# Shaping an antibody interface against yeast HMS1

Target, the bHLH domain of the probable transcription factor HMS1 from Saccharomyces cerevisiae: TGRVSHNIIEKKYRSNINDKIEQLRRTVPTLRVAYKKCNDLPITSRDLADLDGLEPATKLNKASILTKSIEYICHL

Starting antibody Fv: VH: EVQLVQSGAEVKKPGSSVKVSCKASGYLSTNDILHWVRQAPGQGLEWIGEIFPKKNYINYNQKFKDRATLTVDKSTSTAYMELSSLRSEDTAVYYCARDKTTRLPISALDIWGQGTLVTVSS VL: DIQMTQSPSSVSASVGDRVTITCKASQGIGYRLAWYQQKPGKSPKLLIYAFSRRASGVPSRFSDSGSGTDFTLTISSLQPEDFATYFCQQHDTNPLTFGGGTKVEIK

Modelled complex:
Amino acid sequence: TGRVSHNIIEKKYRSNINDKIEQLRRTVPTLRVAYKKCNDLPITSRDLADLDGLEPATKLNKASILTKSIEYICHL
Amino acid sequence: EVQLVQSGAEVKKPGSSVKVSCKASGYLSTNDILHWVRQAPGQGLEWIGEIFPKKNYINYNQKFKDRATLTVDKSTSTAYMELSSLRSEDTAVYYCARDKTTRLPISALDIWGQGTLVTVSS
Amino acid sequence: DIQMTQSPSSVSASVGDRVTITCKASQGIGYRLAWYQQKPGKSPKLLIYAFSRRASGVPSRFSDSGSGTDFTLTISSLQPEDFATYFCQQHDTNPLTFGGGTKVEIK
């Protein structure tokens, strides 16, 4: 086990980071609203209240999730 | 400190309507969300709907959409839930509850009214 | 609708016992779960909400764990005043839905 392939380590690392990115998507209001709209889910009163003037995301790829998360942190 | 005080118990016949009031004592922000939840005797809790007064935004549980009406009188800080076409299975304690708006994107029903028993019997 | 399945439906335990109540969501809800305590004839009382936050005044013997679909409420050392029914509730998607409840009885 002294020589673990680079691909195995990279795959495990990417899997862990993907979980954290998904947590951001479920937490950040602009991302939650975007997700619900894309999936034809109802927007709750809490979703609407938590937007607090921010615009919902237009994309849900990893880069957009990180960008909207930074926007939200700066907004707080 | 906010308390939610509800109207008294009611006995109704099938087919009639009931209107339950929920008055906030103290300051209740229009930015807070009010929910209505019922509990049949010996049973669990069932969500009826929510009203967000600041945006005049109302959501209903689809089960009740055709029979329930939620309103708020901002001048008296009083919320109302009206349920029409009552049936015996509508017998329950009806609660209003606050979902306070904070800086964090979290939700919880942190203050509940004392409950209003509505009994539907022939 | 997200179904919340709570178990056990009841438990009898002694003062000082550790009590564990489970709640399972029919689909992922992240951390958007709340726990309520309800004593006979009273309104529900919030115990724990999103991200395992304990409501003000709730003793530290109440804690929860889990995310996604599987959640657990733990009372680390049961006290006489903990006799009540406990409900989980998801806040992820409308309609808001509750578990069926767990009645905790003190022996």

The heavy chain meets target I43 through A49, where a loop runs into a helix bearing R46. The light chain faces a basic patch of target R26, R32 and K36.

Binder residues are marked heavy or light, and numbering is sequential along each chain. All structures and binding effects here are computed predictions, not measurements. Each trial is compared with the parent sequence, the best design so far.

## Target R46, the basic patch and the nearby loop

Trial 1. Does heavy T101V/light R32Y help or harm binding?

Prediction: It helps, and both swaps enter the parent sequence. Heavy T101 hydrogen-bonds to target R46, whereas valine rests against R46 and A49. Light R32 hydrogen-bonds to the backbone of target R26 and T27 but sits near the like-charged target R32. Tyrosine gives up those bonds and lies against target R26 and R32. Better nonpolar fit or less repulsion could explain the gain; this trial cannot separate them.

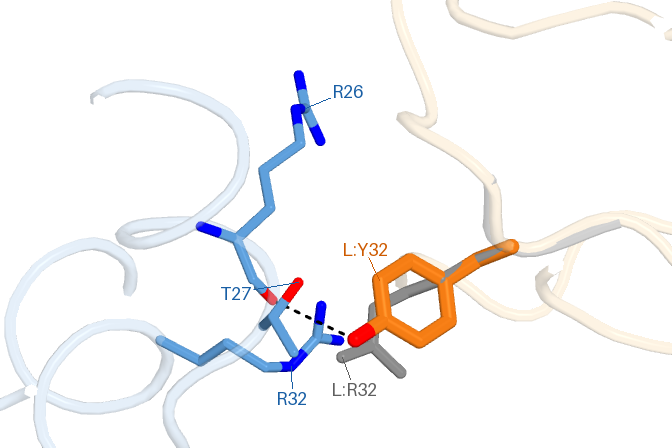
Light R32Y beside target R26, T27 and R32, with the old binder laid onto the new pose, the old side chain gray, the new one orange and the target residues blue. These views use one predicted model apiece and draw its polar contacts as dashes; the discussion ignores those that don't recur across predictions.

Trial 2. If heavy K100L/light Y32Q is introduced, is binding expected to drop?

Prediction: Yes, sharply, so the parent sequence stays. Heavy position 100 goes from grazing target R46 to a backbone hydrogen bond with it. Light Q32 hardly reaches the target arginines that tyrosine covers, and heavy E50 loses its hydrogen bond to the target S45 side chain. These losses may outweigh the new bond.

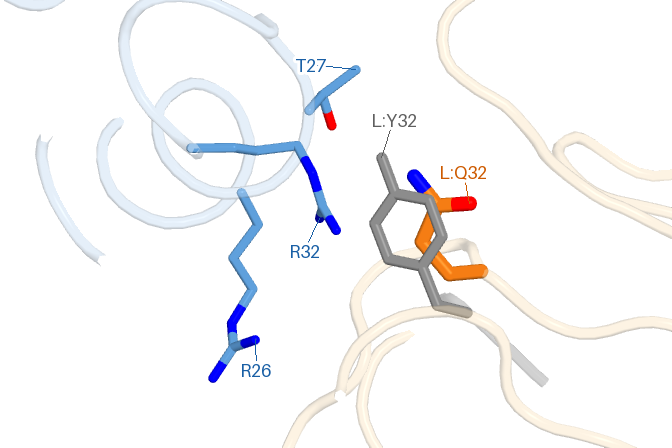
Light Y32Q beside target R26, T27 and R32.

Trial 3. Does light N94L cost any binding?

Prediction: No, it gains slightly and is carried forward. Asparagine touches target T44, while leucine reaches both T44 and P42. A nonpolar side chain plausibly suits the proline ring and threonine methyl group.

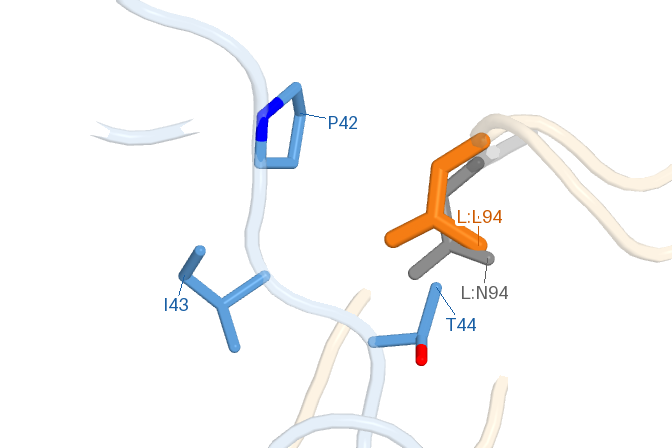
Light N94L beside target P42, I43 and T44.

Trial 4. Does heavy D99E/light I29D gain or lose affinity?

Prediction: It loses affinity and is dropped. Heavy D99 forms a salt bridge with target R46, but the longer glutamate merely touches it. Light I29 scarcely meets target R26, whereas aspartate bridges to target R25 and R26 while approaching the acidic target E22. The lost heavy-chain bridge and the new repulsion are both possible causes.

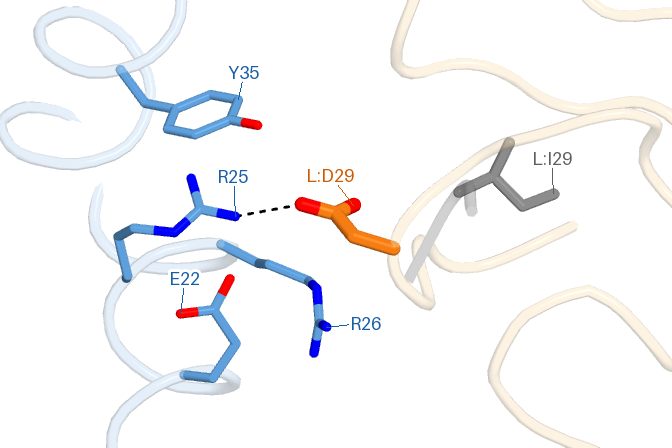
Light I29D with target E22, R25, R26 and Y35, the old binder laid onto the new pose.

## The heavy chain along target P42 to A49

Trial 5. Which binds more tightly, heavy N59Q/light Y31L or the parent sequence?

Prediction: Neither; they look equivalent, and the parent sequence stays. Heavy N59 hydrogen-bonds to the backbone of target I43, while glutamine only brushes P42 and I43. Light position 31 trades contact with target Q23 for target N7, and contacts with target V4 appear elsewhere. Gains and losses may cancel.

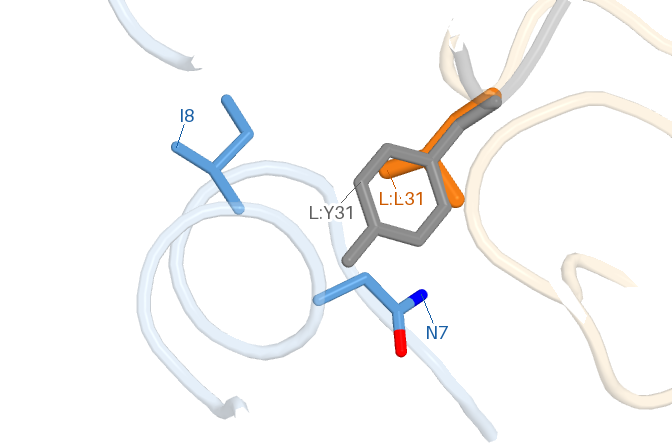
Light Y31L with target N7 and I8, the old binder laid onto the new pose.

Trial 6. What is the verdict on heavy N59L?

Prediction: Neutral, and it is not kept. Leucine replaces the bond to the target I43 backbone with contact against target T44. That hydrogen bond therefore seems replaceable.

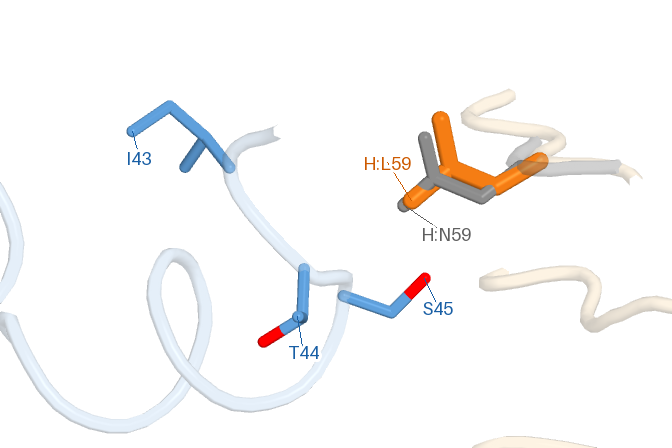
Heavy N59L beside target I43, T44 and S45.

Trial 7. Does heavy K55A/V101R help or harm binding?

Prediction: It harms binding, and neither swap is kept. Heavy K55 leans on target L48, which alanine scarcely reaches. Heavy R101 gives up valine's fit against target R46 and A49, keeping only a glancing contact with R46. Lost packing, or a positive charge introduced near that arginine, could be responsible.

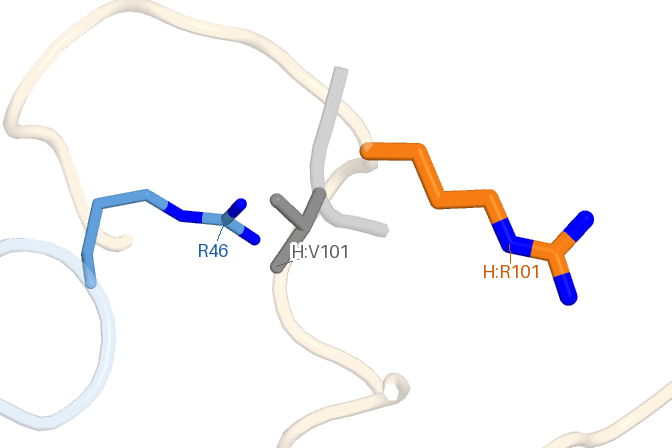
Heavy V101R with target R46, the old binder laid onto the new pose.

Trial 8. With heavy N59H in place, is binding expected to fall?

Prediction: Yes, by a large margin, so the parent sequence stands. Histidine keeps the bond to the target I43 backbone, touches target T44 and S45, and hydrogen-bonds to S45. However, heavy E50 loses its packing against target S45, and heavy F52 and K55 lose target L48. The ring may win its contacts by displacing its neighbors.

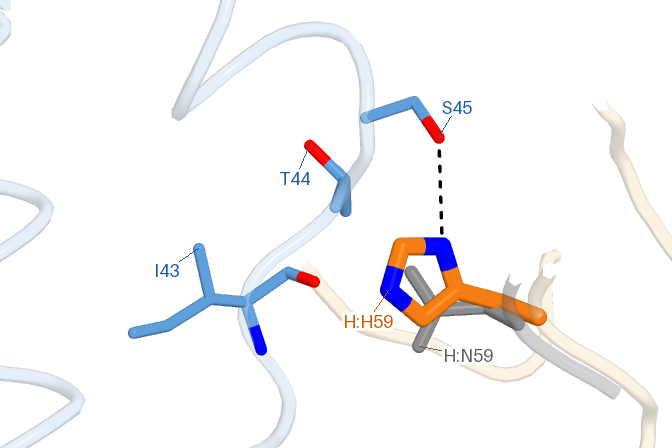
Heavy N59H beside target I43, T44 and S45.

Trial 9. Does heavy N59T cost any binding?

Prediction: Yes, binding weakens, and the swap is dropped. Threonine loses the bond to target I43 without gaining leucine's contact with target T44. Its short, branched side chain probably reaches neither well.

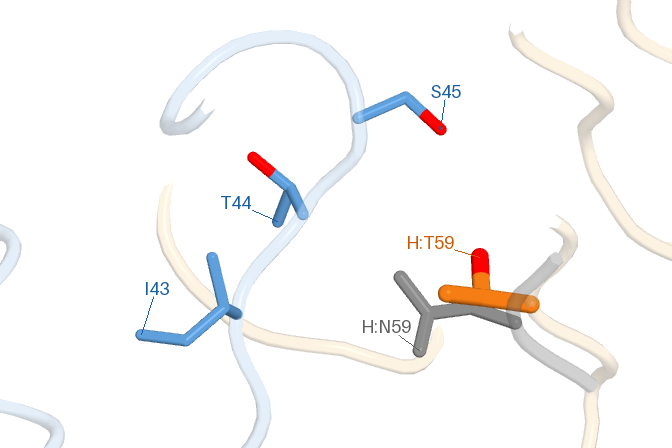
Heavy N59T beside target I43, T44 and S45.

Trial 10. Does heavy N59F/light Y31L gain or lose affinity?

Prediction: It loses a great deal and is set aside. Phenylalanine trades the target I43 bond for contact with target P42, and light L31 nearly loses target Q23. Heavy F52 and K55 come away from target L48, and heavy Y57 no longer rests against target I43. Trial 5 differs only in having glutamine at heavy 59, so phenylalanine is implicated, perhaps through its bulk.

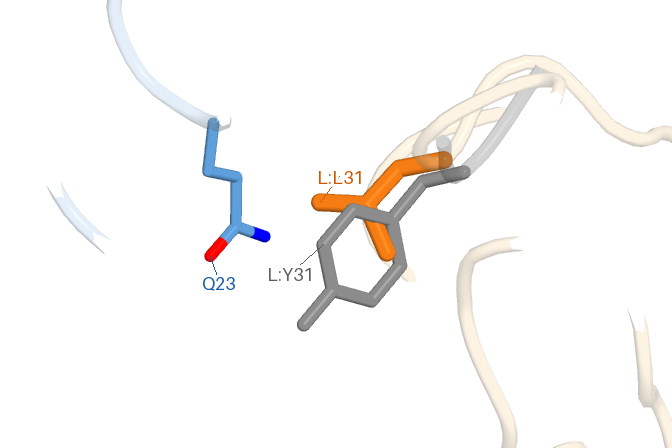
Light Y31L beside target Q23.

## The basic patch and its heavy-chain counterparts

Trial 11. Which binds more tightly, heavy V101T/light D92E or the parent sequence?

Prediction: The parent sequence does, and it stays. Heavy T101 only skims target R46 and A49, where valine sits closely. Light D92 forms salt bridges with target R26 and R32, while glutamate keeps R26 but loses R32. Either swap could account for the decline.

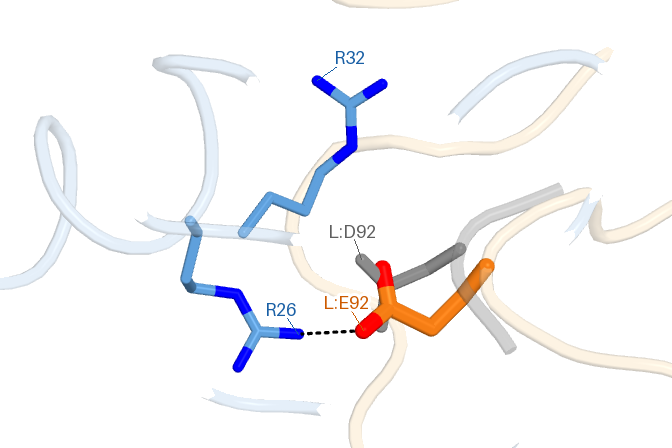
Light D92E beside target R26 and R32.

Trial 12. What is the verdict on light Y32R?

Prediction: Neutral, so tyrosine remains. Arginine exchanges tyrosine's packing against target R26 for hydrogen bonds to the backbone of R26 and T27, and again brings like charge near target R32. This reversal suggests that heavy T101V supplies most of the predicted gain in trial 1, although the background now includes light L94.

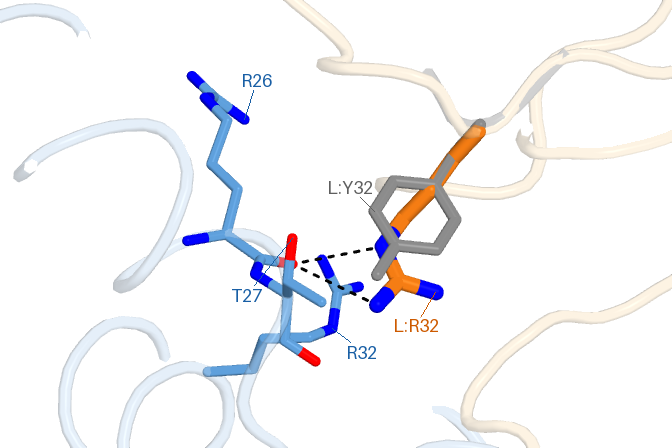
Light Y32R beside target R26, T27 and R32.

Trial 13. Does light G30E/D92W cost any binding?

Prediction: Yes, a little, and the pair is not kept. Light G30 hardly meets target R26, whereas glutamate forms a salt bridge with it. Tryptophan gives up the bridges of light D92 but spreads across target R26, R32, Y35 and K36. The new contacts may repay most of that loss.

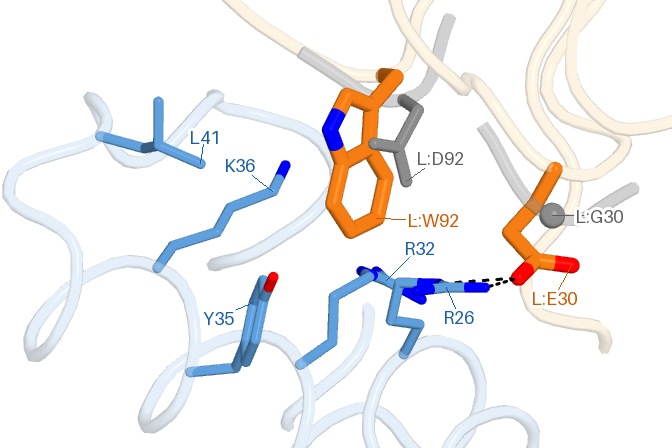
Light G30E/D92W with target R26, R32, Y35, K36 and L41.

Trial 14. Does heavy F52Y/light G30F help or harm binding?

Prediction: It helps, and both swaps join the parent sequence. Heavy Y52 touches target S45, L48 and A49, just as phenylalanine does. Light F30 lies against target Q23 and R26, where glycine offers almost nothing, while light Y32 shifts from packing to a bond with the target R26 backbone. The added ring is a plausible cause, but neither swap is tested alone.

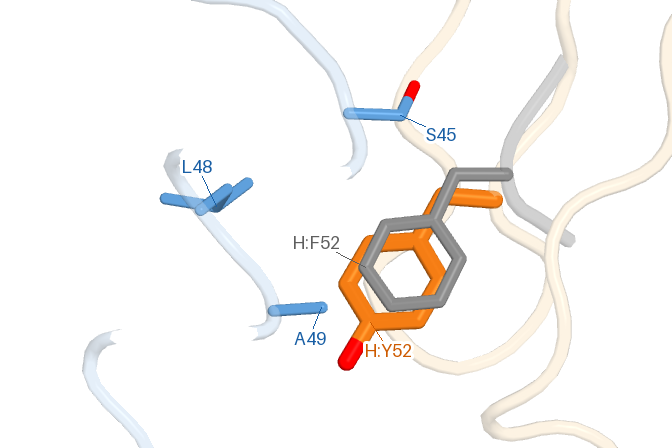
Heavy F52Y beside target S45, L48 and A49.

Trial 15. If heavy N59Y is introduced, is binding expected to drop?

Prediction: Yes, slightly, so asparagine stays. Tyrosine trades the target I43 bond for contact with target P42, while heavy K55 and Y57 lose their packing against target L48 and I43, respectively. A ring again seems to disturb its neighbors, though the contacts do not clearly explain the milder penalty.

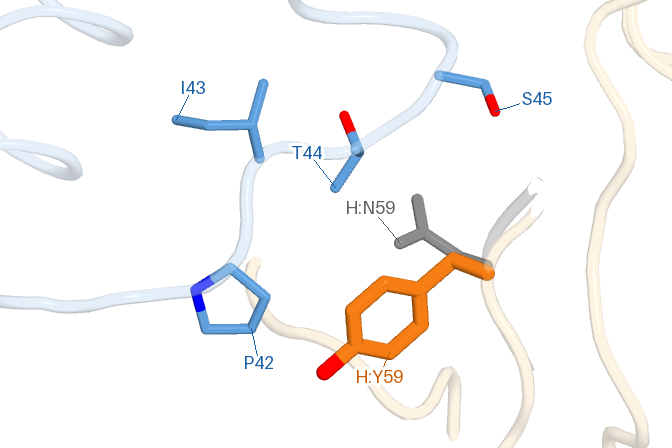
Heavy N59Y beside target P42, I43, T44 and S45.

## The whole interface

The best design comes from trial 14 and carries heavy F52Y/T101V and light G30F/R32Y/N94L. It is predicted to bind far better than the start, with moderate confidence in the modelled interface.

Final sequence: VH: EVQLVQSGAEVKKPGSSVKVSCKASGYLSTNDILHWVRQAPGQGLEWIGEIYPKKNYINYNQKFKDRATLTVDKSTSTAYMELSSLRSEDTAVYYCARDKVTRLPISALDIWGQGTLVTVSS VL: DIQMTQSPSSVSASVGDRVTITCKASQGIFYYLAWYQQKPGKSPKLLIYAFSRRASGVPSRFSDSGSGTDFTLTISSLQPEDFATYFCQQHDTLPLTFGGGTKVEIK

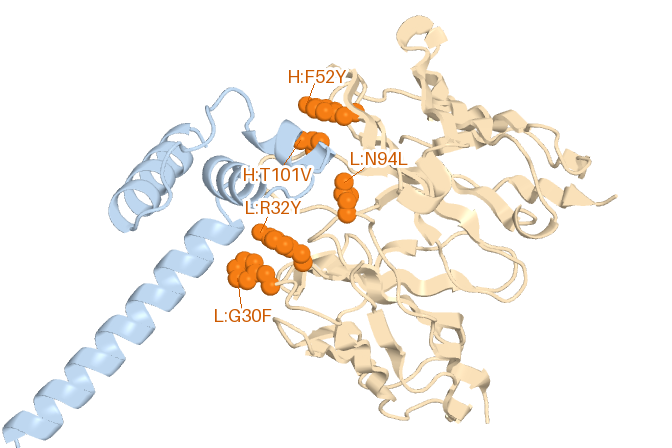
The final complex, with the target pale blue, the binder pale orange and side chains that differ from the start as orange spheres.

Around target R46, the predictions favor aspartate at heavy 99 for its salt bridge and a small nonpolar valine at heavy 101, supported by backbone hydrogen bonds from the same loop. Along target P42 to A49, the favored design has hydrogen-bonding heavy E50, aromatics at heavy 52 and 57, the long side chain of heavy K55, and leucine at light 94. Heavy 59 suits asparagine and tolerates leucine and, apparently, glutamine.

At the basic patch, the predictions favor keeping aspartate at light 92 and accept tyrosine or arginine at light 32. Phenylalanine at light 30 is favored together with heavy Y52.

They argue against rings or threonine at heavy 59. Less certainly, since these swaps come in pairs, they also disfavor lengthening heavy D99 or light D92 to glutamate, arginine at heavy 101 and glutamine at light 32.